Side-chain replacements in a minibinder against a bacterial Rieske domain-containing protein

The target is a bacterial Rieske domain-containing protein, or possibly one domain of it.

Target sequence: MSRENFHKACKVSELKEGVGKRVYLDDEEIAIFKVNEEIFALSNICPHQKARKIHEGFIEDHGVICPLHGWKFDLATGNLAPDRRGLKTYPLKIENGFVFVNVIKKELSW

Starting binder sequence: SRDLRYMAREYRKYRRLAEAIAGEPDEEARDIRSSFRFLEEYYFRYLRALARGDEREMRKVERIFRQMVAWLERLRRRRRQ

Predicted structure:
Amino acid sequence: MSRENFHKACKVSELKEGVGKRVYLDDEEIAIFKVNEEIFALSNICPHQKARKIHEGFIEDHGVICPLHGWKFDLATGNLAPDRRGLKTYPLKIENGFVFVNVIKKELSW
Amino acid sequence: SRDLRYMAREYRKYRRLAEAIAGEPDEEARDIRSSFRFLEEYYFRYLRALARGDEREMRKVERIFRQMVAWLERLRRRRRQ
């Protein structure tokens, strides 16, 4: 189904606690966050009106809040609720002080 | 309190901005108005927390409110008006 497709996204040192960073990897717009020593990668495109603003979102508890309409997505799962999908999330790894994001083409059908 | 006075001042500032651009059709104007409604929600959330003495909620809301203010200022600067 999916293949590993890691791309170098940024240095870990460029990430500020709770402040999103927008990157473009393999034609996908991705928001990267560091929260409580953990790093997360999510789609930068809020499904509400396709706003490209998740990297400018605010962290509350374990979620990121879209600044335009207040939708809150779980950082780990991307979900709005336990059984309600929201944002695509991406596996990542840290090597030599860099964040690498696996740009998985998750599904070919909707 | 000092935090409430700050928040009330910023709320009124951005309310006036949103009102001044109420009929303007551009995407940036819509984003500012939308973000203001979100700021307004947090302002009243703070007032409710204050009324019941919920200091943890007050601190959490204030932290987000300050980020919303910074976001609105960035939108205002980007709009080129």

All structures here, and all verdicts on whether binding changes, are computed rather than measured.

1. What do Lys60Ser and Arg78Lys, both in helix 3, do to the starting binder? Result: Predicted affinity is about the same, and neither replacement is kept. Lys60 lies against the target's Glu60 and forms a salt bridge with its Asp61, whereas serine hydrogen-bonds to Glu60. Lys78 gives up arginine's salt bridge to target Glu56, but also its closeness to the like-charged Lys53. Gains and losses may cancel.

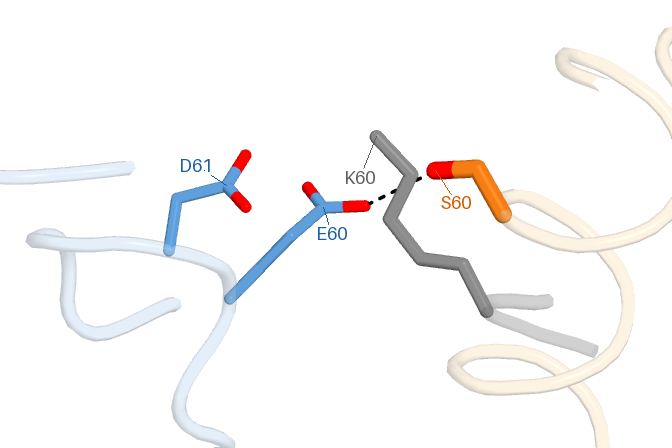
Lys60Ser beside target Glu60 and Asp61, with the old side chain gray, the new one orange and the target's residues blue. Here and below, any dashes link polar atoms that lie close in one sampled model; only those that persist from model to model count as bonds in the text.

2. How does the binder respond to Met68Asn and Trp71Gln in helix 3? Result: The modelled interaction gets weaker, so the starting design stays. Met68 touches target Phe58, while Trp71 spreads across the target's Lys53, Glu56, Phe58, Pro67 and Leu68. The variant cannot be placed reliably on the target. Smaller polar amides probably cover this largely nonpolar patch poorly, though the two effects cannot be separated.

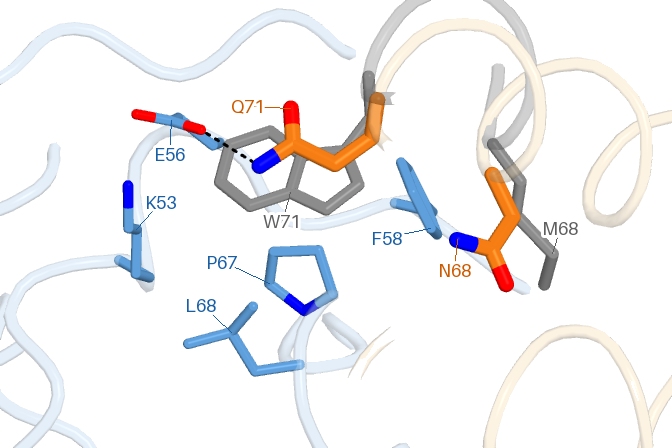
Trp71Gln and Met68Asn with target Lys53, Glu56, Phe58, Pro67 and Leu68.

3. What happens with Arg63Leu alone, also in helix 3? Result: Predicted affinity holds steady, and the replacement is not adopted. Arginine donates a hydrogen bond to the backbone of target Ile59. Leucine cannot, and finds no lasting contact of its own, which suggests that this bond contributes little.

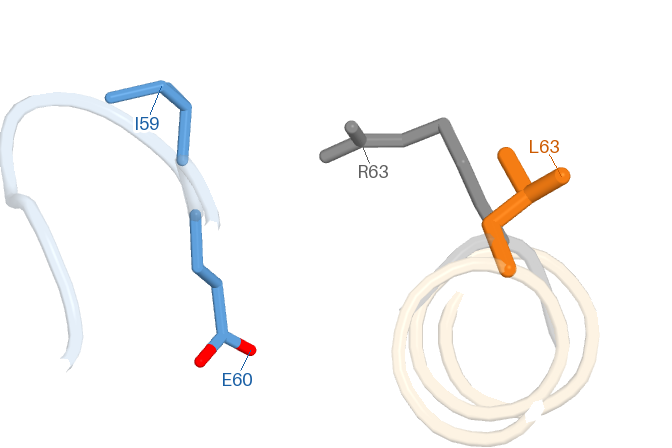
Arg63Leu near target Ile59 and Glu60.

4. What comes of placing two tyrosines in helix 3, Arg63Tyr and Trp71Tyr? Result: The modelled interaction is essentially unchanged, leaving the starting binder as the best design so far. Tyr63 only grazes target Ile59. Tyr71 retains the target's Glu56, Pro67 and Leu68 but not Lys53 or Phe58, and binder Ser34 loses its hydrogen bond to the Leu68 backbone. A smaller aromatic ring seems tolerable at position 71.

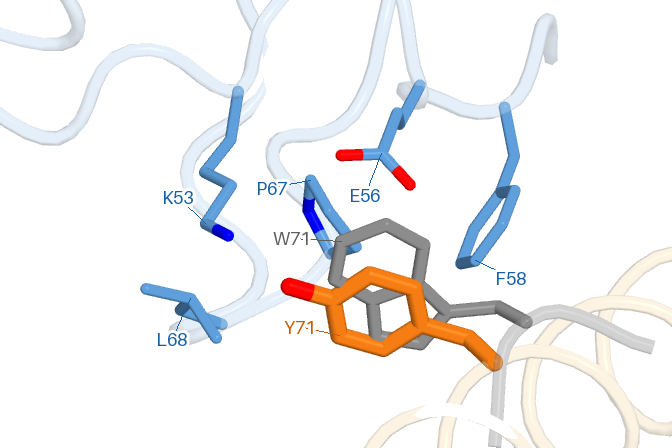
Trp71Tyr among target Lys53, Glu56, Phe58, Pro67 and Leu68.

5. How do Ser34Thr in helix 2 and Lys60Leu in helix 3 fare together? Result: Predicted affinity falls, and both are dropped. Ser34 hydrogen-bonds to the backbone of target Leu68, and Lys60 meets target Glu60 and Asp61. The variant has no dependable bound arrangement, so its contacts are unknown. Threonine's extra methyl might crowd the target loop, or leucine might suit the acidic pair less well than lysine or serine does.

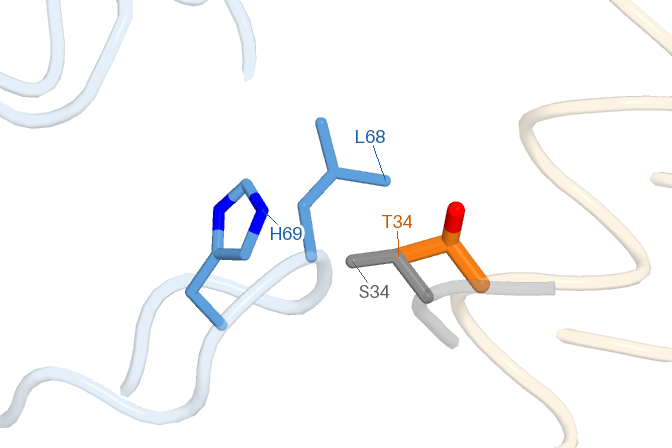
Ser34Thr beside target Leu68 and His69.

6. What is the effect of Trp71Phe on its own? Result: Predicted affinity rises, and Phe71 becomes part of the best design so far. Like tryptophan, phenylalanine rests against the target's Lys53, Glu56, Phe58, Pro67 and Leu68, so the contacts alone do not explain the gain. Its compact, wholly nonpolar ring may fit that surface more comfortably.

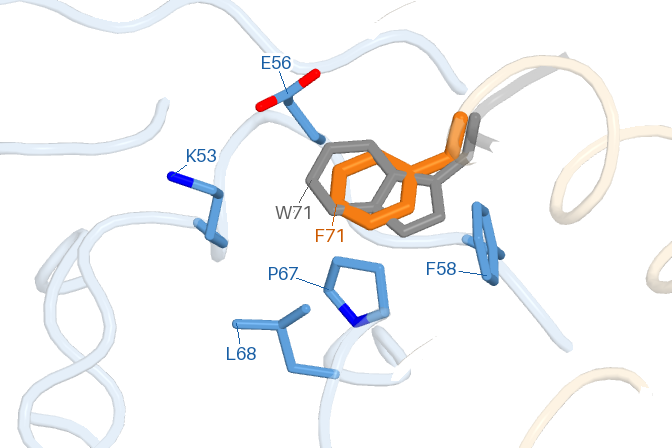
Trp71Phe with target Lys53, Glu56, Phe58, Pro67 and Leu68.

7. What follows from Asp31Pro in helix 2 with Gln67Leu in helix 3? Result: The pair weakens the modelled interaction and is set aside. Asp31 leans on target Leu68, which proline scarcely reaches, while position 67 touches target Phe58 as either glutamine or leucine. Proline is a plausible cause, since it loosens a contact and can disturb a helix, but this trial does not isolate it.

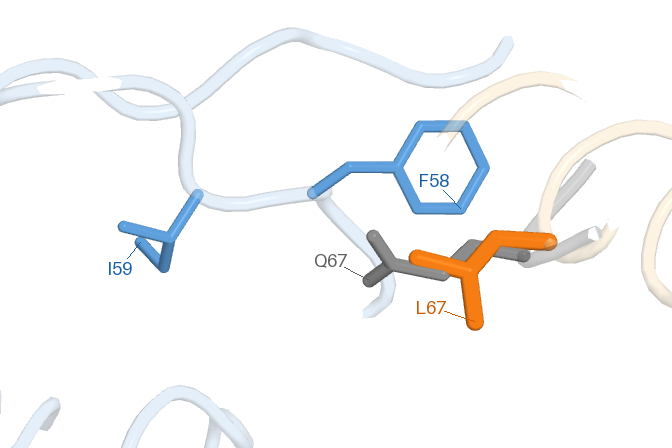
Gln67Leu next to target Phe58 and Ile59.

8. How does Phe71Ile affect the design? Result: Predicted affinity falls sharply, so Phe71 stays. The ring spans the target's Lys53, Glu56, Phe58, Pro67 and Leu68, and with isoleucine no trustworthy placement emerges. Being hydrophobic is evidently not enough here. Isoleucine branches close to the backbone and probably lacks the reach and flat face needed to cover this patch.

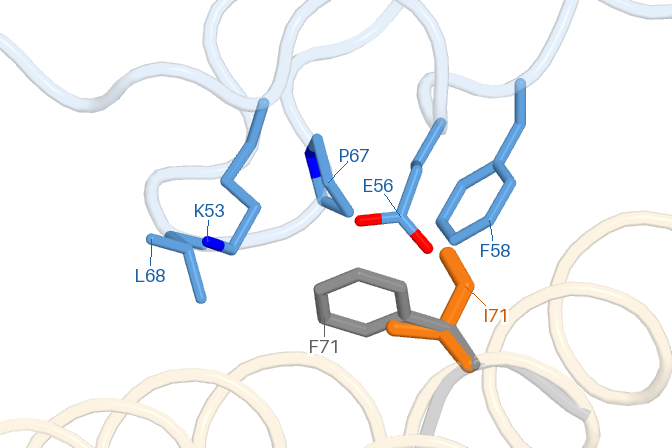
Phe71Ile, laid onto the earlier design's pose, with target Lys53, Glu56, Phe58, Pro67 and Leu68.

9. What do Lys60Leu and Ile64Leu, a turn apart in helix 3, bring? Result: The modelled interaction gets weaker, and neither is retained. Position 60 still touches target Glu60, and position 64 still touches target Phe58. Binder Phe38 trades the target's Ile65 for Leu68, and binder Met68 gains target Pro67. These shifts give no clear explanation, although both trials containing Leu60 lower predicted affinity, hinting that it is a poor neighbor for the target's acidic residues.

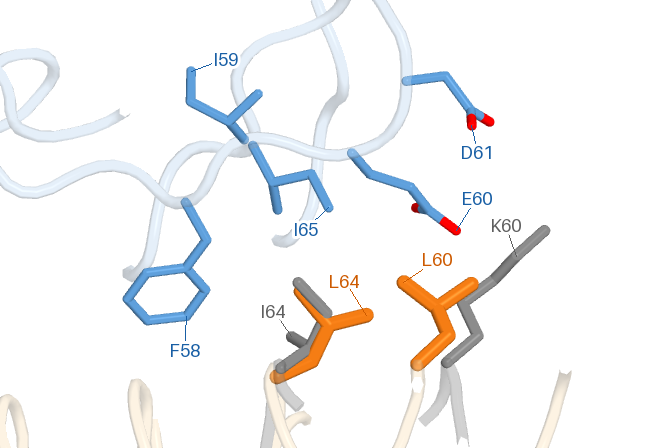
Ile64Leu and Lys60Leu with target Phe58, Ile59, Glu60, Asp61 and Ile65.

10. What happens when Ile64Ala is paired with Phe71Leu? Result: There is a large fall in predicted affinity, and the pair is discarded. Both original side chains touch target Phe58, with Phe71 also covering the surrounding loop residues. How the variant would sit is uncertain. Losing the ring may be costly, as in trial 8, and alanine may leave Phe58 more exposed still.

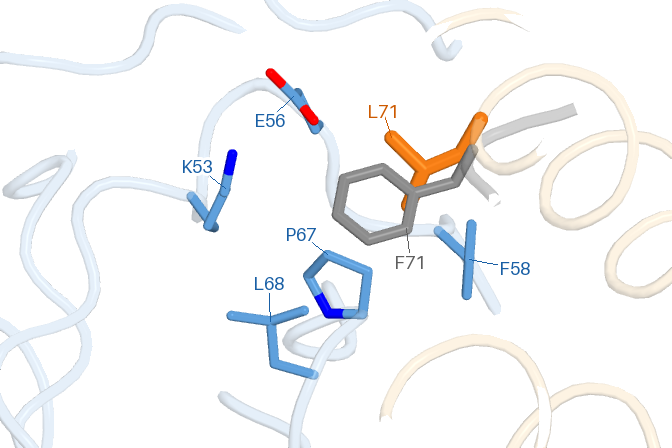
Phe71Leu among target Lys53, Glu56, Phe58, Pro67 and Leu68.

11. How does the design take a histidine on each contact helix, Phe38His and Phe71His? Result: Predicted affinity falls, so both phenylalanines remain. Phe38 contacts the target's Phe58, Ile65, Pro67 and Gly70, whereas His38 lies along Leu68, His69 and Gly70 and hydrogen-bonds to their backbone. His71 bonds to target Glu56 and keeps Phe58 and Pro67, but loses Lys53 and Leu68. The new hydrogen bonds apparently do not repay the lost nonpolar contact, perhaps because polar groups must shed water to form them.

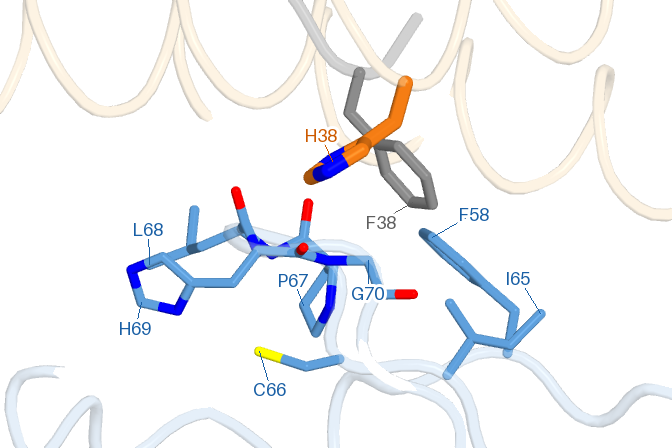
Phe38His with target Phe58 and the stretch from Ile65 to Gly70.

12. What do Ser35Ala in helix 2 and Gln67Leu in helix 3 do together? Result: The modelled interaction gets stronger, and both join Phe71 in the best design so far. The contacts do not show why: position 35 only brushes target Pro67 and Leu68 before and after, and position 67 stays against target Phe58. Alanine may stabilize the helix, or leucine may suit the aromatic ring. The outcome also points toward proline as the problem in trial 7.

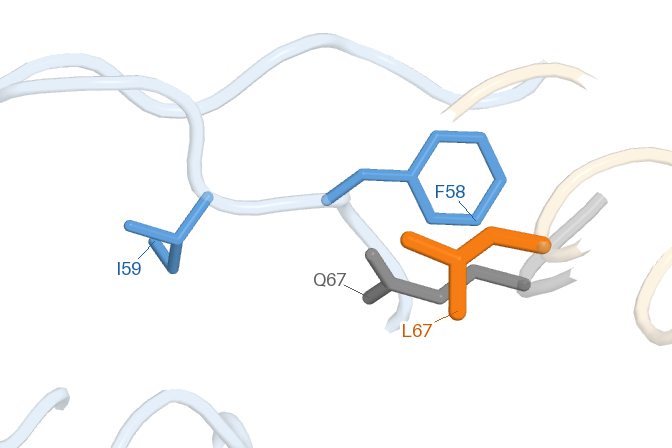
Gln67Leu beside target Phe58 and Ile59.

13. What is the effect of Phe71Trp with Arg78Asn, both in helix 3? Result: Predicted affinity goes down, and neither is carried forward. Tryptophan hydrogen-bonds to target Glu56 but loses Lys53, while the short Asn78 gives up arginine's salt bridge to Glu56. Elsewhere, binder Arg45 gains a salt bridge to target Glu60. The outcome agrees with the preference for phenylalanine in trial 6, though Asn78 may share responsibility.

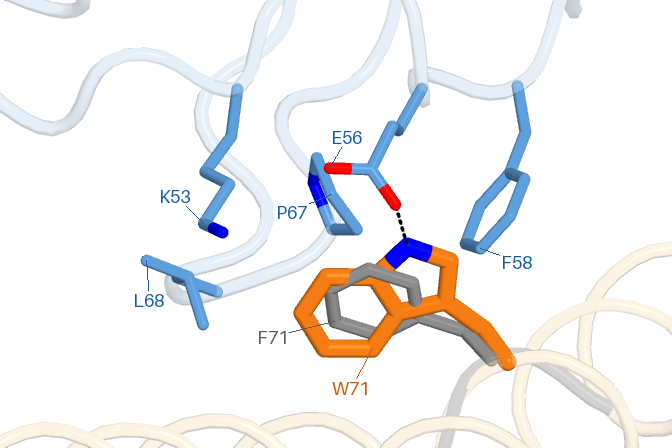
Phe71Trp with target Lys53, Glu56, Phe58, Pro67 and Leu68.

14. How do Phe38Trp in helix 2 and Ile64Val in helix 3 fare? Result: The modelled interaction gets much weaker, and both are rejected. Trp38 keeps the target's His69 and Gly70 and hydrogen-bonds to the His69 backbone, but loses phenylalanine's contact with Ile65 and Pro67. Valine touches target Phe58, as isoleucine does. Tryptophan may be too bulky for this site, although a cost from shortening residue 64 cannot be excluded.

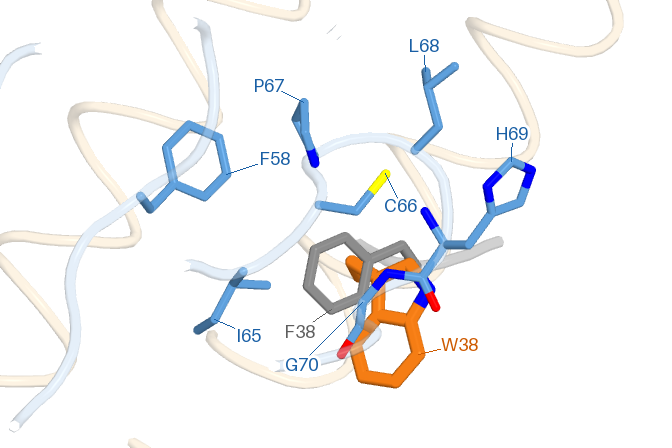
Phe38Trp near target Phe58 and Ile65 through Gly70.

15. What comes of Phe38Leu together with Leu67Gln? Result: Predicted affinity rises greatly, so Leu38 is kept and position 67 returns to glutamine. Leu38 sits against target Pro67 and Gly70, without phenylalanine's contacts to Ile65 and His69, and Gln67 still touches target Phe58. Binder Ser34 now meets and hydrogen-bonds to target His69, and binder Tyr42 bonds to target Glu60. A smaller nonpolar residue at 38 may let helix 2 settle better, but neither replacement is tested alone.

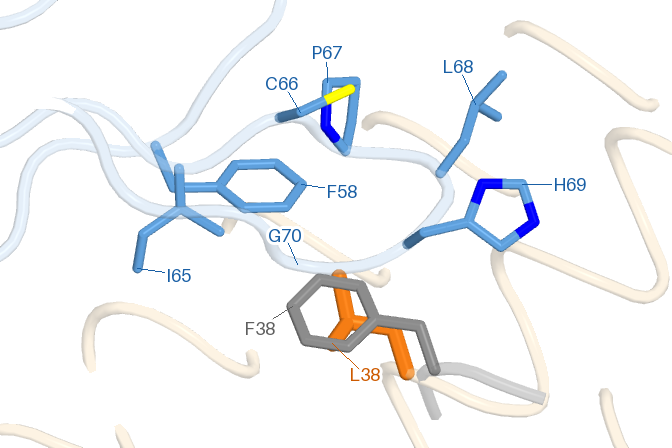
Phe38Leu near target Phe58 and Ile65 through Gly70.

16. What happens with Glu41Gln in helix 2 and Ile64Thr in helix 3? Result: The modelled interaction strengthens, and both are kept. Ile64 touches target Phe58 and Glu60; threonine preserves the Phe58 contact and hydrogen-bonds to Glu60. Binder Lys60 gains contact with target Asp61 and binder Gln67 bonds to the backbone of target Ile59, while binder Ser34 no longer rests against target His69. Residue 41 has no persistent target contact in either form, though removing its charge could ease longer-range repulsion from the target's acidic residues. Either replacement may account for the gain.

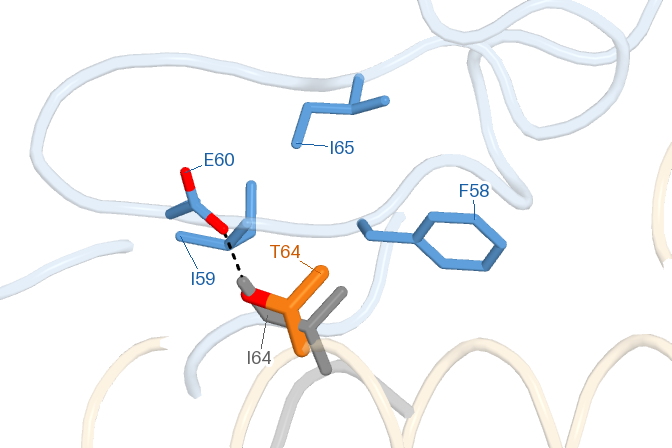
Ile64Thr with target Phe58, Ile59, Glu60 and Ile65.

The best design overall comes from trial 16. It carries Ser35Ala, Phe38Leu, Glu41Gln, Ile64Thr and Trp71Phe, its interface is modelled with confidence, and its predicted affinity is far above that of the starting binder.

Final binder sequence: SRDLRYMAREYRKYRRLAEAIAGEPDEEARDIRSAFRLLEQYYFRYLRALARGDEREMRKVERTFRQMVAFLERLRRRRRQ

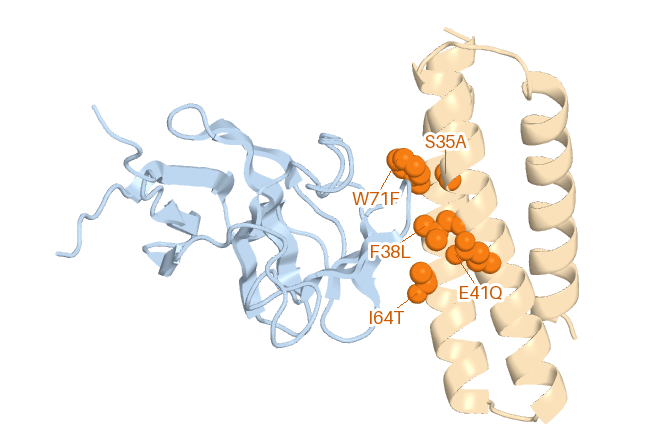
The whole final complex, with the target pale blue, the binder pale orange and the side chains that differ from the start as orange spheres.

What does this target want from a binder? The predictions favor well-sized nonpolar side chains over target Phe58 and the stretch from Pro67 to Gly70. The clearest evidence is at binder position 71, where single replacements put phenylalanine ahead of tryptophan and far ahead of isoleucine. At binder position 38, paired trials favor leucine over phenylalanine, histidine and tryptophan. Around this core, binder Met68 and Gln67 cover target Phe58, binder Asp31 and Ser34 meet target Leu68, and alanine is accepted at position 35.

Near the target's Glu60 and Asp61, the predictions favor polar or positive partners: Tyr42, Arg45, Lys60 and Thr64 in the final binder, with threonine also touching target Phe58. Binder Arg74 adds a salt bridge to target Glu56, while position 63 appears tolerant of change.

The predictions argue against an aliphatic or small polar residue at 71 and, less certainly because they come in pairs, against tryptophan or histidine at 38, leucine at 60 and proline at 31. Added hydrogen bonds seem to help only when the nonpolar core stays well fitted.